The target is a transcription elongation factor 1 homolog from the green alga Chloropicon, a member of a family of small zinc-binding proteins that work alongside RNA polymerase II. The binder is a nanobody, a single antibody domain that reaches its target mainly through three loops, CDR1, CDR2 and CDR3. All structures and rankings described here were computed, and none was measured.

Target sequence: MGKRKSSAPPPAKKKQPKVPTIFDCPFCQRKKSVTAELRHKTGTARIECRHCKAYYDCEINSLSEPIDVYSEWIDKCEQENEDYDE

Starting nanobody: QVQLVESGGGLVQPGGRLRLSCAASGFNMRLAYLQWYRQSPGTERELVAAISGSNGATDYGDSVKGRFTISRDNAKTTVYLEMNSLKPEDTATYYCSAYILFEQYWGRGTQVTVSS

Residues are numbered sequentially along each chain as shown. The site on the target combined loop residues Asp24 to Gln29, His51, Cys52 and Tyr84, strand residues Lys53 and Ala54, and a helical face with Tyr70, Ile74, Cys77, Glu78, Glu80 and Asn81. It was a mixed surface: greasy around Pro26, Phe27 and Ile74, acidic at Glu78 and Glu80, and basic at Lys53.

In the starting model, CDR1 of the nanobody placed Leu31 and Tyr33 against this surface, while the backbones of its Phe27 and Asn28 hydrogen-bonded to the target's Tyr84 and Asn81. CDR3 supplied Tyr99, Leu101, Phe102 and Gln104. Each design below was compared with the best one so far, called the template.

## Design 1: Leu101→Tyr

Leu101, in CDR3, lay against the target's Cys77, Glu78 and Asn81, and its backbone hydrogen-bonded to the backbone of Pro26. The swap put a larger, polar-tipped aromatic ring there. The design ranked worse, and the template stayed as it was. The model did not settle on a reliable placement, so there were no new contacts to read. Tyrosine's extra bulk may have been hard to fit where leucine had sat.

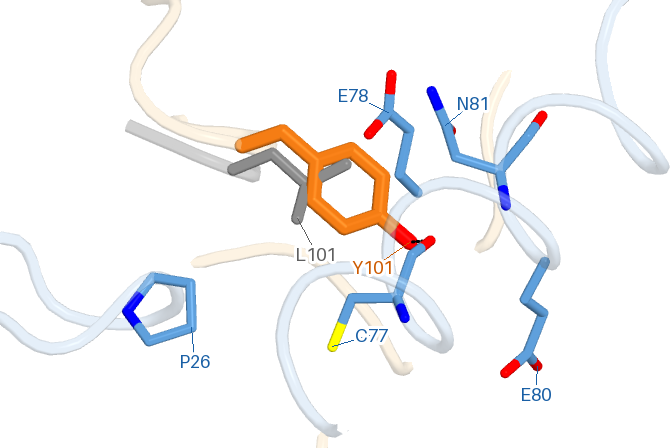
Leu101→Tyr in CDR3, with the target's Pro26, Cys77, Glu78, Glu80 and Asn81; the old side chain is gray, the new one orange and the target's residues blue. These views use one predicted model apiece and draw its polar contacts as dashes; a bond that most other predictions lack is treated as absent in the text.

## Design 2: Leu31→Ala

Leu31, in CDR1, touched the target's Phe27, Glu80 and Asn81. Alanine kept the nonpolar character but removed most of the side chain. This design also ranked worse and was not carried forward. Again the binding pose was uncertain. The likely cost was lost nonpolar surface, since alanine is too short to replace what leucine covered.

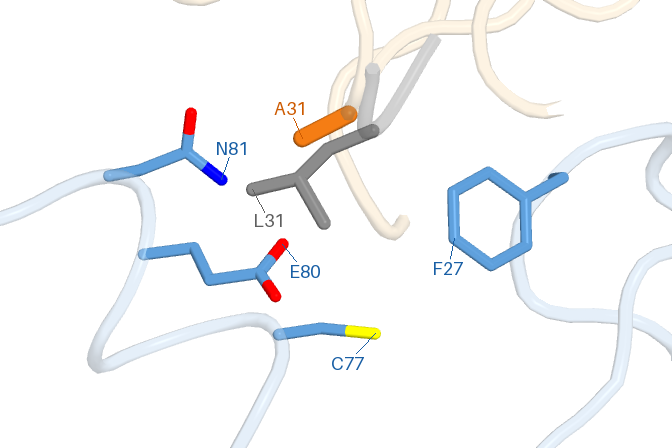
Leu31→Ala in CDR1, with the target's Phe27, Cys77, Glu80 and Asn81.

## Design 3: Tyr99→Arg

Tyr99, in CDR3, rested on the target's Gln29. Arginine exchanged its ring for a long, positively charged chain. The two versions ranked about the same, so the template was kept. Arg99 touched both Cys28 and Gln29 and hydrogen-bonded to the backbone of Cys28. The new polar contact perhaps only made up for the lost ring.

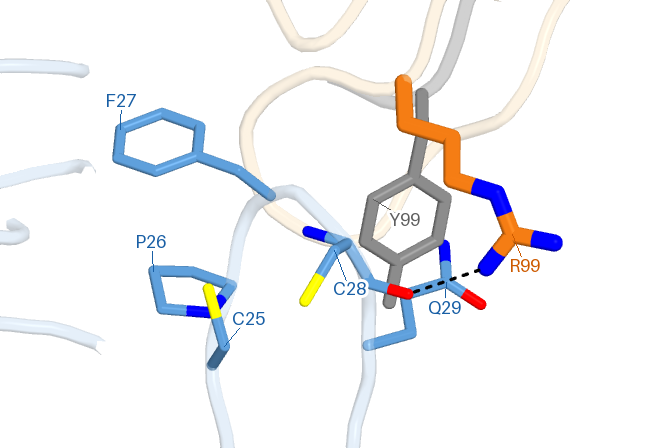
Tyr99→Arg in CDR3, with the target's Cys25, Pro26, Phe27, Cys28 and Gln29.

## Design 4: Phe102→Tyr

Phe102, in CDR3, sat against the target's Cys25, Pro26 and Ile74, a largely nonpolar setting. Tyrosine kept the ring and added a single hydroxyl. The design ranked worse, leaving the template unchanged. No dependable pose emerged, so the contacts could not explain the loss. One plausible reading is that the polar hydroxyl was unwelcome among greasy neighbors.

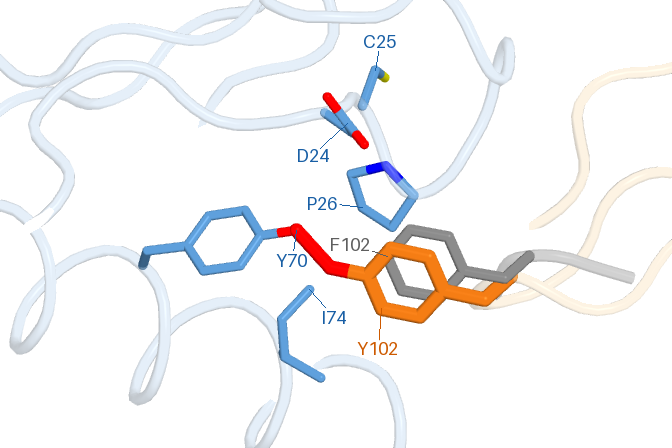
Phe102→Tyr in CDR3, with the target's Asp24, Cys25, Pro26, Tyr70 and Ile74.

## Design 5: Ala57→Val

Ala57, in CDR2, made no steady contact with the target. Valine offered a slightly larger nonpolar side chain. The result ranked about the same, and alanine stayed in the template. Val57 did reach the target's Lys53, but in this setting the added contact brought no predicted gain.

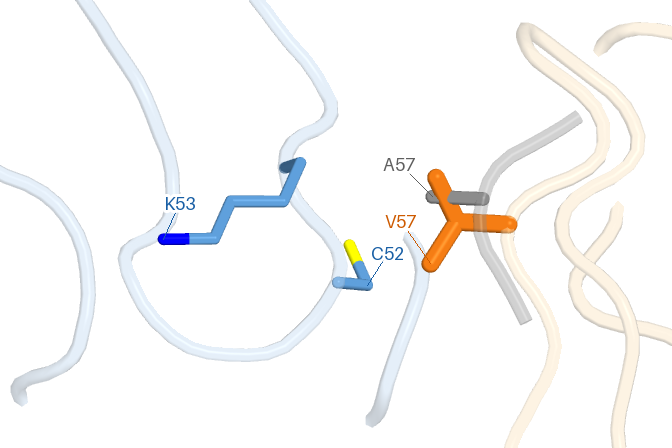
Ala57→Val in CDR2, with the target's Cys52 and Lys53.

## Design 6: Ser52→Asn

Ser52, in CDR2, only grazed the target's Cys52. Asparagine is longer and carries an amide that can hydrogen-bond. This design ranked far better and became the new template. Asn52 hydrogen-bonded to the backbone of the target's Cys52. Elsewhere, the nanobody's Ser54 came to rest on Phe27 and its Asp59 hydrogen-bonded to His51, although Leu31 lost its contact with Phe27. The longer polar side chain probably helped by reaching a backbone partner that serine had not.

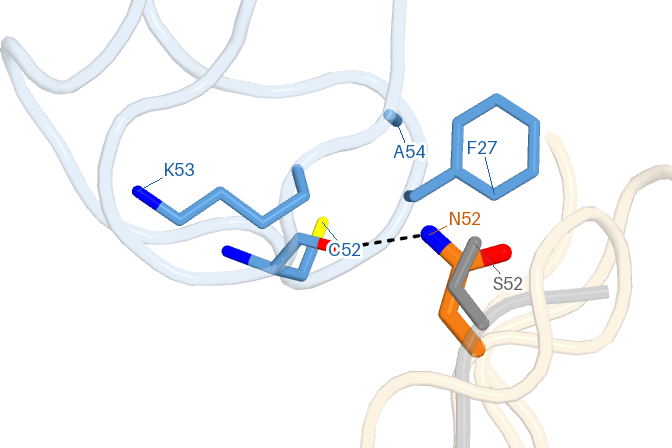
Ser52→Asn in CDR2, with the target's Phe27, Cys52, Lys53 and Ala54.

## Design 7: Ile100→Arg

Ile100, in CDR3, made only marginal contact with the target's Asn81. The swap replaced a compact nonpolar side chain with a long charged one. The design ranked far worse, and the template, now carrying Asn52, was retained. The pose was unreliable. So slight a contact does not explain so large a drop; a charge may simply have been poorly tolerated in this part of the loop.

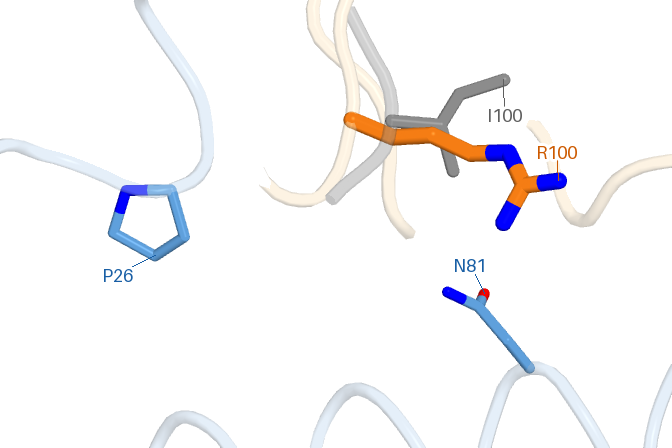
Ile100→Arg in CDR3, with the target's Pro26 and Asn81.

## Design 8: Phe27→Trp

The nanobody's own Phe27, in CDR1, lightly touched the target's Asn81 and Tyr84. Tryptophan enlarged the aromatic side chain. The design ranked worse and was set aside. Trp27 kept only a slight touch on Tyr84, and the nanobody's Ser54 no longer rested on the target's Phe27. The greater bulk may have disturbed the neighboring fit without earning new contact.

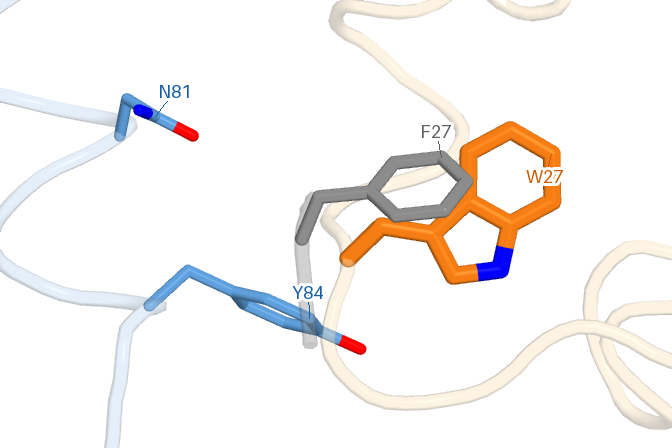
Phe27→Trp in CDR1, with the target's Asn81 and Tyr84.

## Design 9: Ala57→Val

The same CDR2 swap was made again, this time beside Asn52. Ala57 now brushed the target's Cys52. The design ranked better, and Val57 joined the template. Valine lay against both Cys52 and Lys53. Its extra nonpolar surface probably counted for more in this template, where it touched two residues and not Lys53 alone.

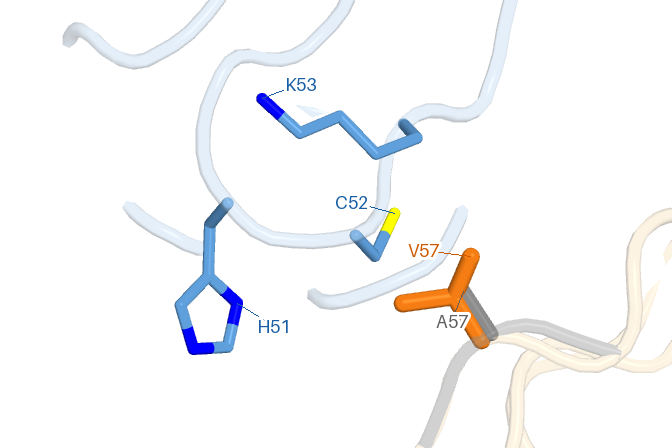
Ala57→Val in CDR2, with the target's His51, Cys52 and Lys53.

## Design 10: Tyr33→Trp

Tyr33, in CDR1, touched the target's Phe27, Cys28 and Cys52. Tryptophan offered a larger aromatic surface. The design ranked far worse, so tyrosine remained. Yet Trp33 kept all three contacts and added His51. Leu31 and Tyr99 also reached Phe27, and Gln35 hydrogen-bonded to Gln29, while Ser54 lost Phe27. The contact list does not explain the drop; the larger ring may have fitted at a cost that the contacts do not show.

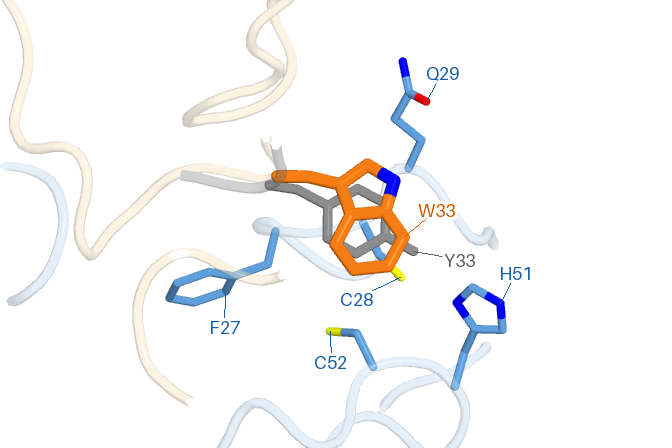
Tyr33→Trp in CDR1, with the target's Phe27, Cys28, Gln29, His51 and Cys52.

## Design 11: Val57→Lys

Val57 lay against the target's Cys52 and Lys53. Lysine brought a longer chain with a positive charge. This ranked worse, and valine was kept. Lys57 still touched Lys53 but no longer Cys52. Two positive charges in close quarters probably repelled each other.

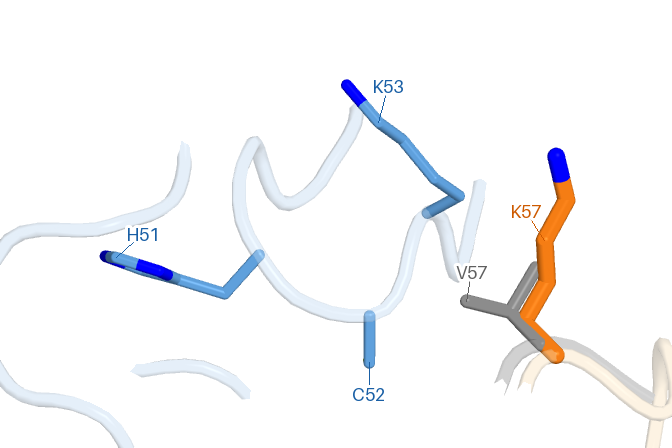
Val57→Lys in CDR2, with the target's His51, Cys52 and Lys53.

## Design 12: Ser54→Thr

Ser54, in CDR2, rested on the target's Phe27. Threonine kept the hydroxyl and added one methyl group. Even this small change ranked worse, and serine stayed. Thr54 barely met Phe27, and Leu31 lost its contact with Cys77. The added bulk may have spoiled a close fit.

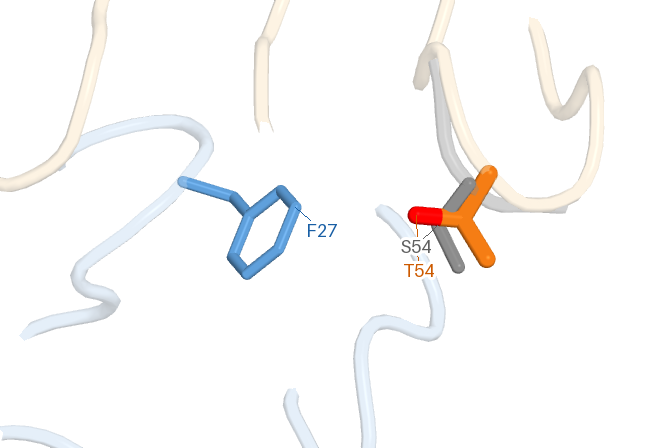
Ser54→Thr in CDR2, with the target's Phe27.

## Design 13: Phe102→Leu

Phe102 still sat against the target's Cys25, Pro26 and Ile74. Leucine stayed nonpolar but gave up the aromatic ring. The design ranked worse, with no change to the template. Leu102 lost all three contacts and only skimmed Gln29. The smaller side chain probably could not fill the space the ring had occupied.

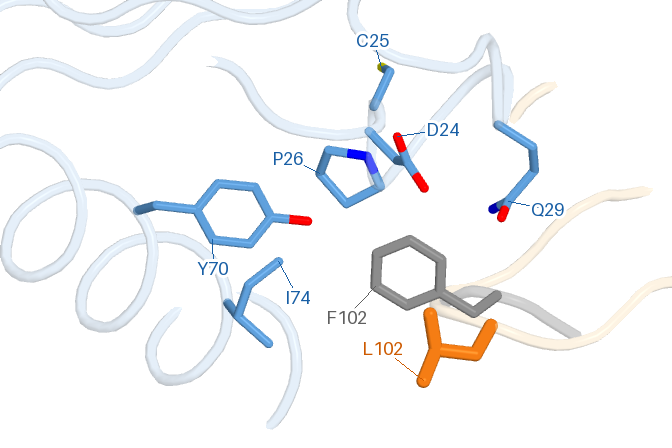
Phe102→Leu in CDR3, with the target's Asp24, Cys25, Pro26, Gln29, Tyr70 and Ile74.

## Design 14: Tyr33→Arg

Tyr33 was again the residue changed, from its place against the target's Phe27, Cys28 and Cys52. Arginine replaced the ring with a flexible, positively charged chain. The design ranked worse, and tyrosine was retained. Arg33 held Phe27 and Cys28 but lost Cys52. Gln35 and Gln104 gained hydrogen bonds to Gln29 and Leu31 reached Phe27, while Ser54 lost Phe27 and Val57 lost Lys53. The new polar contacts apparently did not make up for the missing aromatic ring.

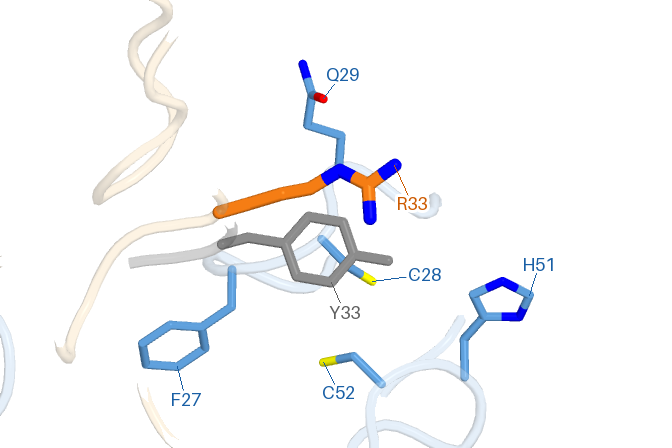
Tyr33→Arg in CDR1, with the target's Phe27, Cys28, Gln29, His51 and Cys52.

## Design 15: Phe102→Val

At Phe102, against the target's Cys25, Pro26 and Ile74, the swap was now to valine, smaller still than leucine. It ranked worse, and phenylalanine stayed. Val102 merely grazed Gln29. The backbone of Leu101 gained a hydrogen bond to Gln29, but Leu101 lost Asn81 and Tyr99 lost Cys28. As with leucine, too little nonpolar surface is the likely reason.

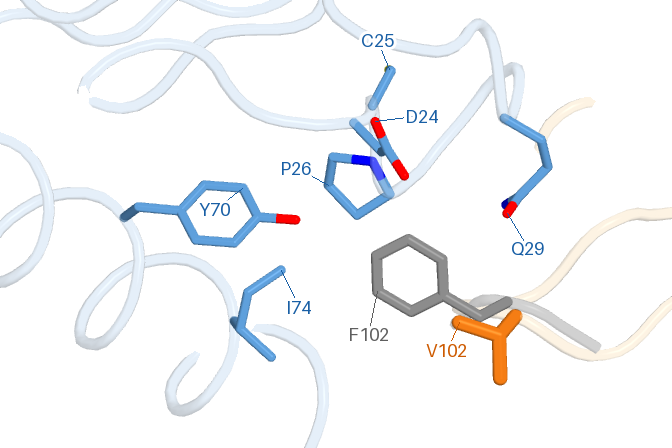
Phe102→Val in CDR3, with the target's Asp24, Cys25, Pro26, Gln29, Tyr70 and Ile74.

## Design 16: Tyr33→Glu

This swap gave Tyr33, still touching the target's Phe27, Cys28 and Cys52, a shorter and negatively charged replacement. The design ranked far worse and was not adopted. Glu33 kept only Cys28. Asn52 lost its hydrogen bond to the backbone of Cys52, Asn55 lost one to the backbone of Lys53, and Leu31 lost Cys77. Gains elsewhere, including a salt bridge from Asp59 to the target's Arg30, did not compensate. A charged side chain was probably a poor stand-in for an aromatic one beside Phe27.

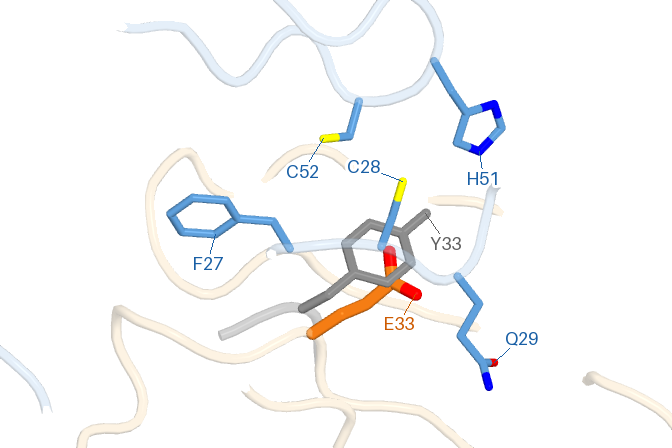
Tyr33→Glu in CDR1, with the target's Phe27, Cys28, Gln29, His51 and Cys52.

## Design 17: Asp59→Ile

Asp59, in CDR2, hydrogen-bonded to the target's His51. Isoleucine is of similar size but nonpolar and uncharged. The design ranked far worse, and aspartate was kept. Ile59 hardly touched His51. A nonpolar side chain cannot form that hydrogen bond, which probably accounts for at least part of the loss.

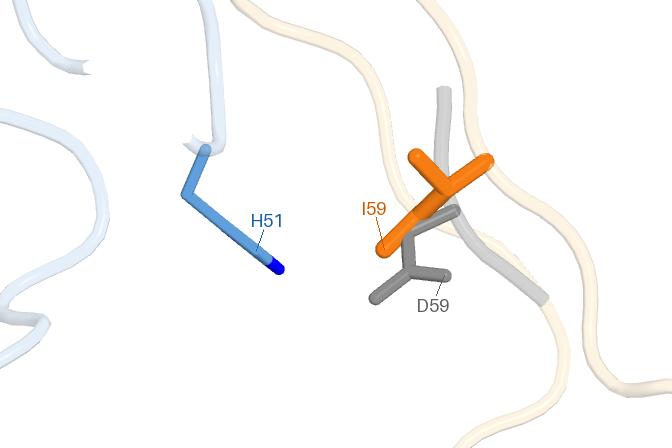
Asp59→Ile in CDR2, with the target's His51.

## Design 18: Tyr99→Met

Tyr99 now touched the target's Cys28 and Gln29. Methionine replaced the ring with a flexible, nonpolar chain. The design ranked better and became the template. Met99 touched the same two residues. Around it, Asn28 lay against Asn81, the backbone of Leu101 hydrogen-bonded to that of Pro26, and the backbone of Glu103 hydrogen-bonded to Gln29. Methionine's flexibility may have let the loop settle more favorably, though its own contacts do not show why.

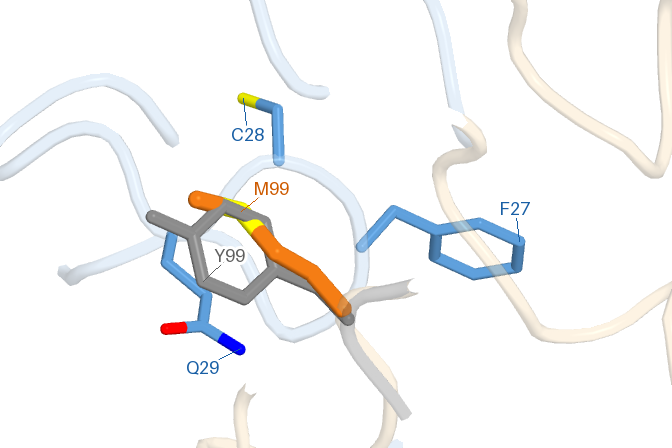
Tyr99→Met in CDR3, with the target's Phe27, Cys28 and Gln29.

## The overall best

The best design carried three swaps, Ser52→Asn, Ala57→Val and Tyr99→Met, and ranked far better than the starting nanobody. Its interface was modelled with confidence, but whether it really binds is unknown.

Final sequence: QVQLVESGGGLVQPGGRLRLSCAASGFNMRLAYLQWYRQSPGTERELVAAINGSNGVTDYGDSVKGRFTISRDNAKTTVYLEMNSLKPEDTATYYCSAMILFEQYWGRGTQVTVSS

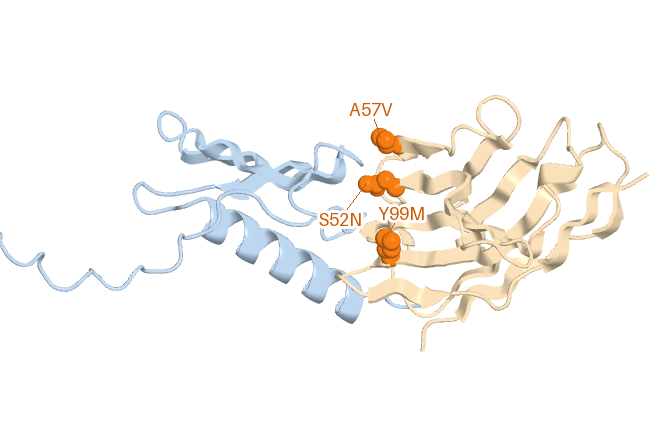
The whole final complex, with the target in pale blue, the nanobody in pale orange, and the side chains that differ from the start as orange spheres.

## What this target favored

The predictions favored a binder that combined nonpolar contacts with a few well-placed hydrogen bonds. In CDR3, position 102 called for phenylalanine against the target's Cys25, Pro26 and Ile74: a hydroxyl on the ring, or a smaller nonpolar side chain, ranked worse. Leucine at 101 was preferred to tyrosine, the only alternative tried. Position 99 was more forgiving. Arginine matched tyrosine in the starting template, and methionine improved on tyrosine in a later one.

In CDR1, tyrosine at 33 outranked tryptophan, arginine and glutamate, so neither a bigger ring nor a charge of either sign replaced it. Leucine at 31 was preferred to alanine, and phenylalanine at 27 to tryptophan.

In CDR2, asparagine at 52 suited the exposed backbone of the target's Cys52, and aspartate at 59 suited His51. Position 54 favored small serine. Position 57 favored valine, but its benefit appeared only once Asn52 was present, which suggests that the setting mattered.

The predictions advise against a positive charge facing Lys53, against arginine at position 100, and against trimming or adding polarity to the greasy side chains at the center. They also caution against judging a swap by its contacts alone: tryptophan at 33 touched more of the target and still ranked far worse.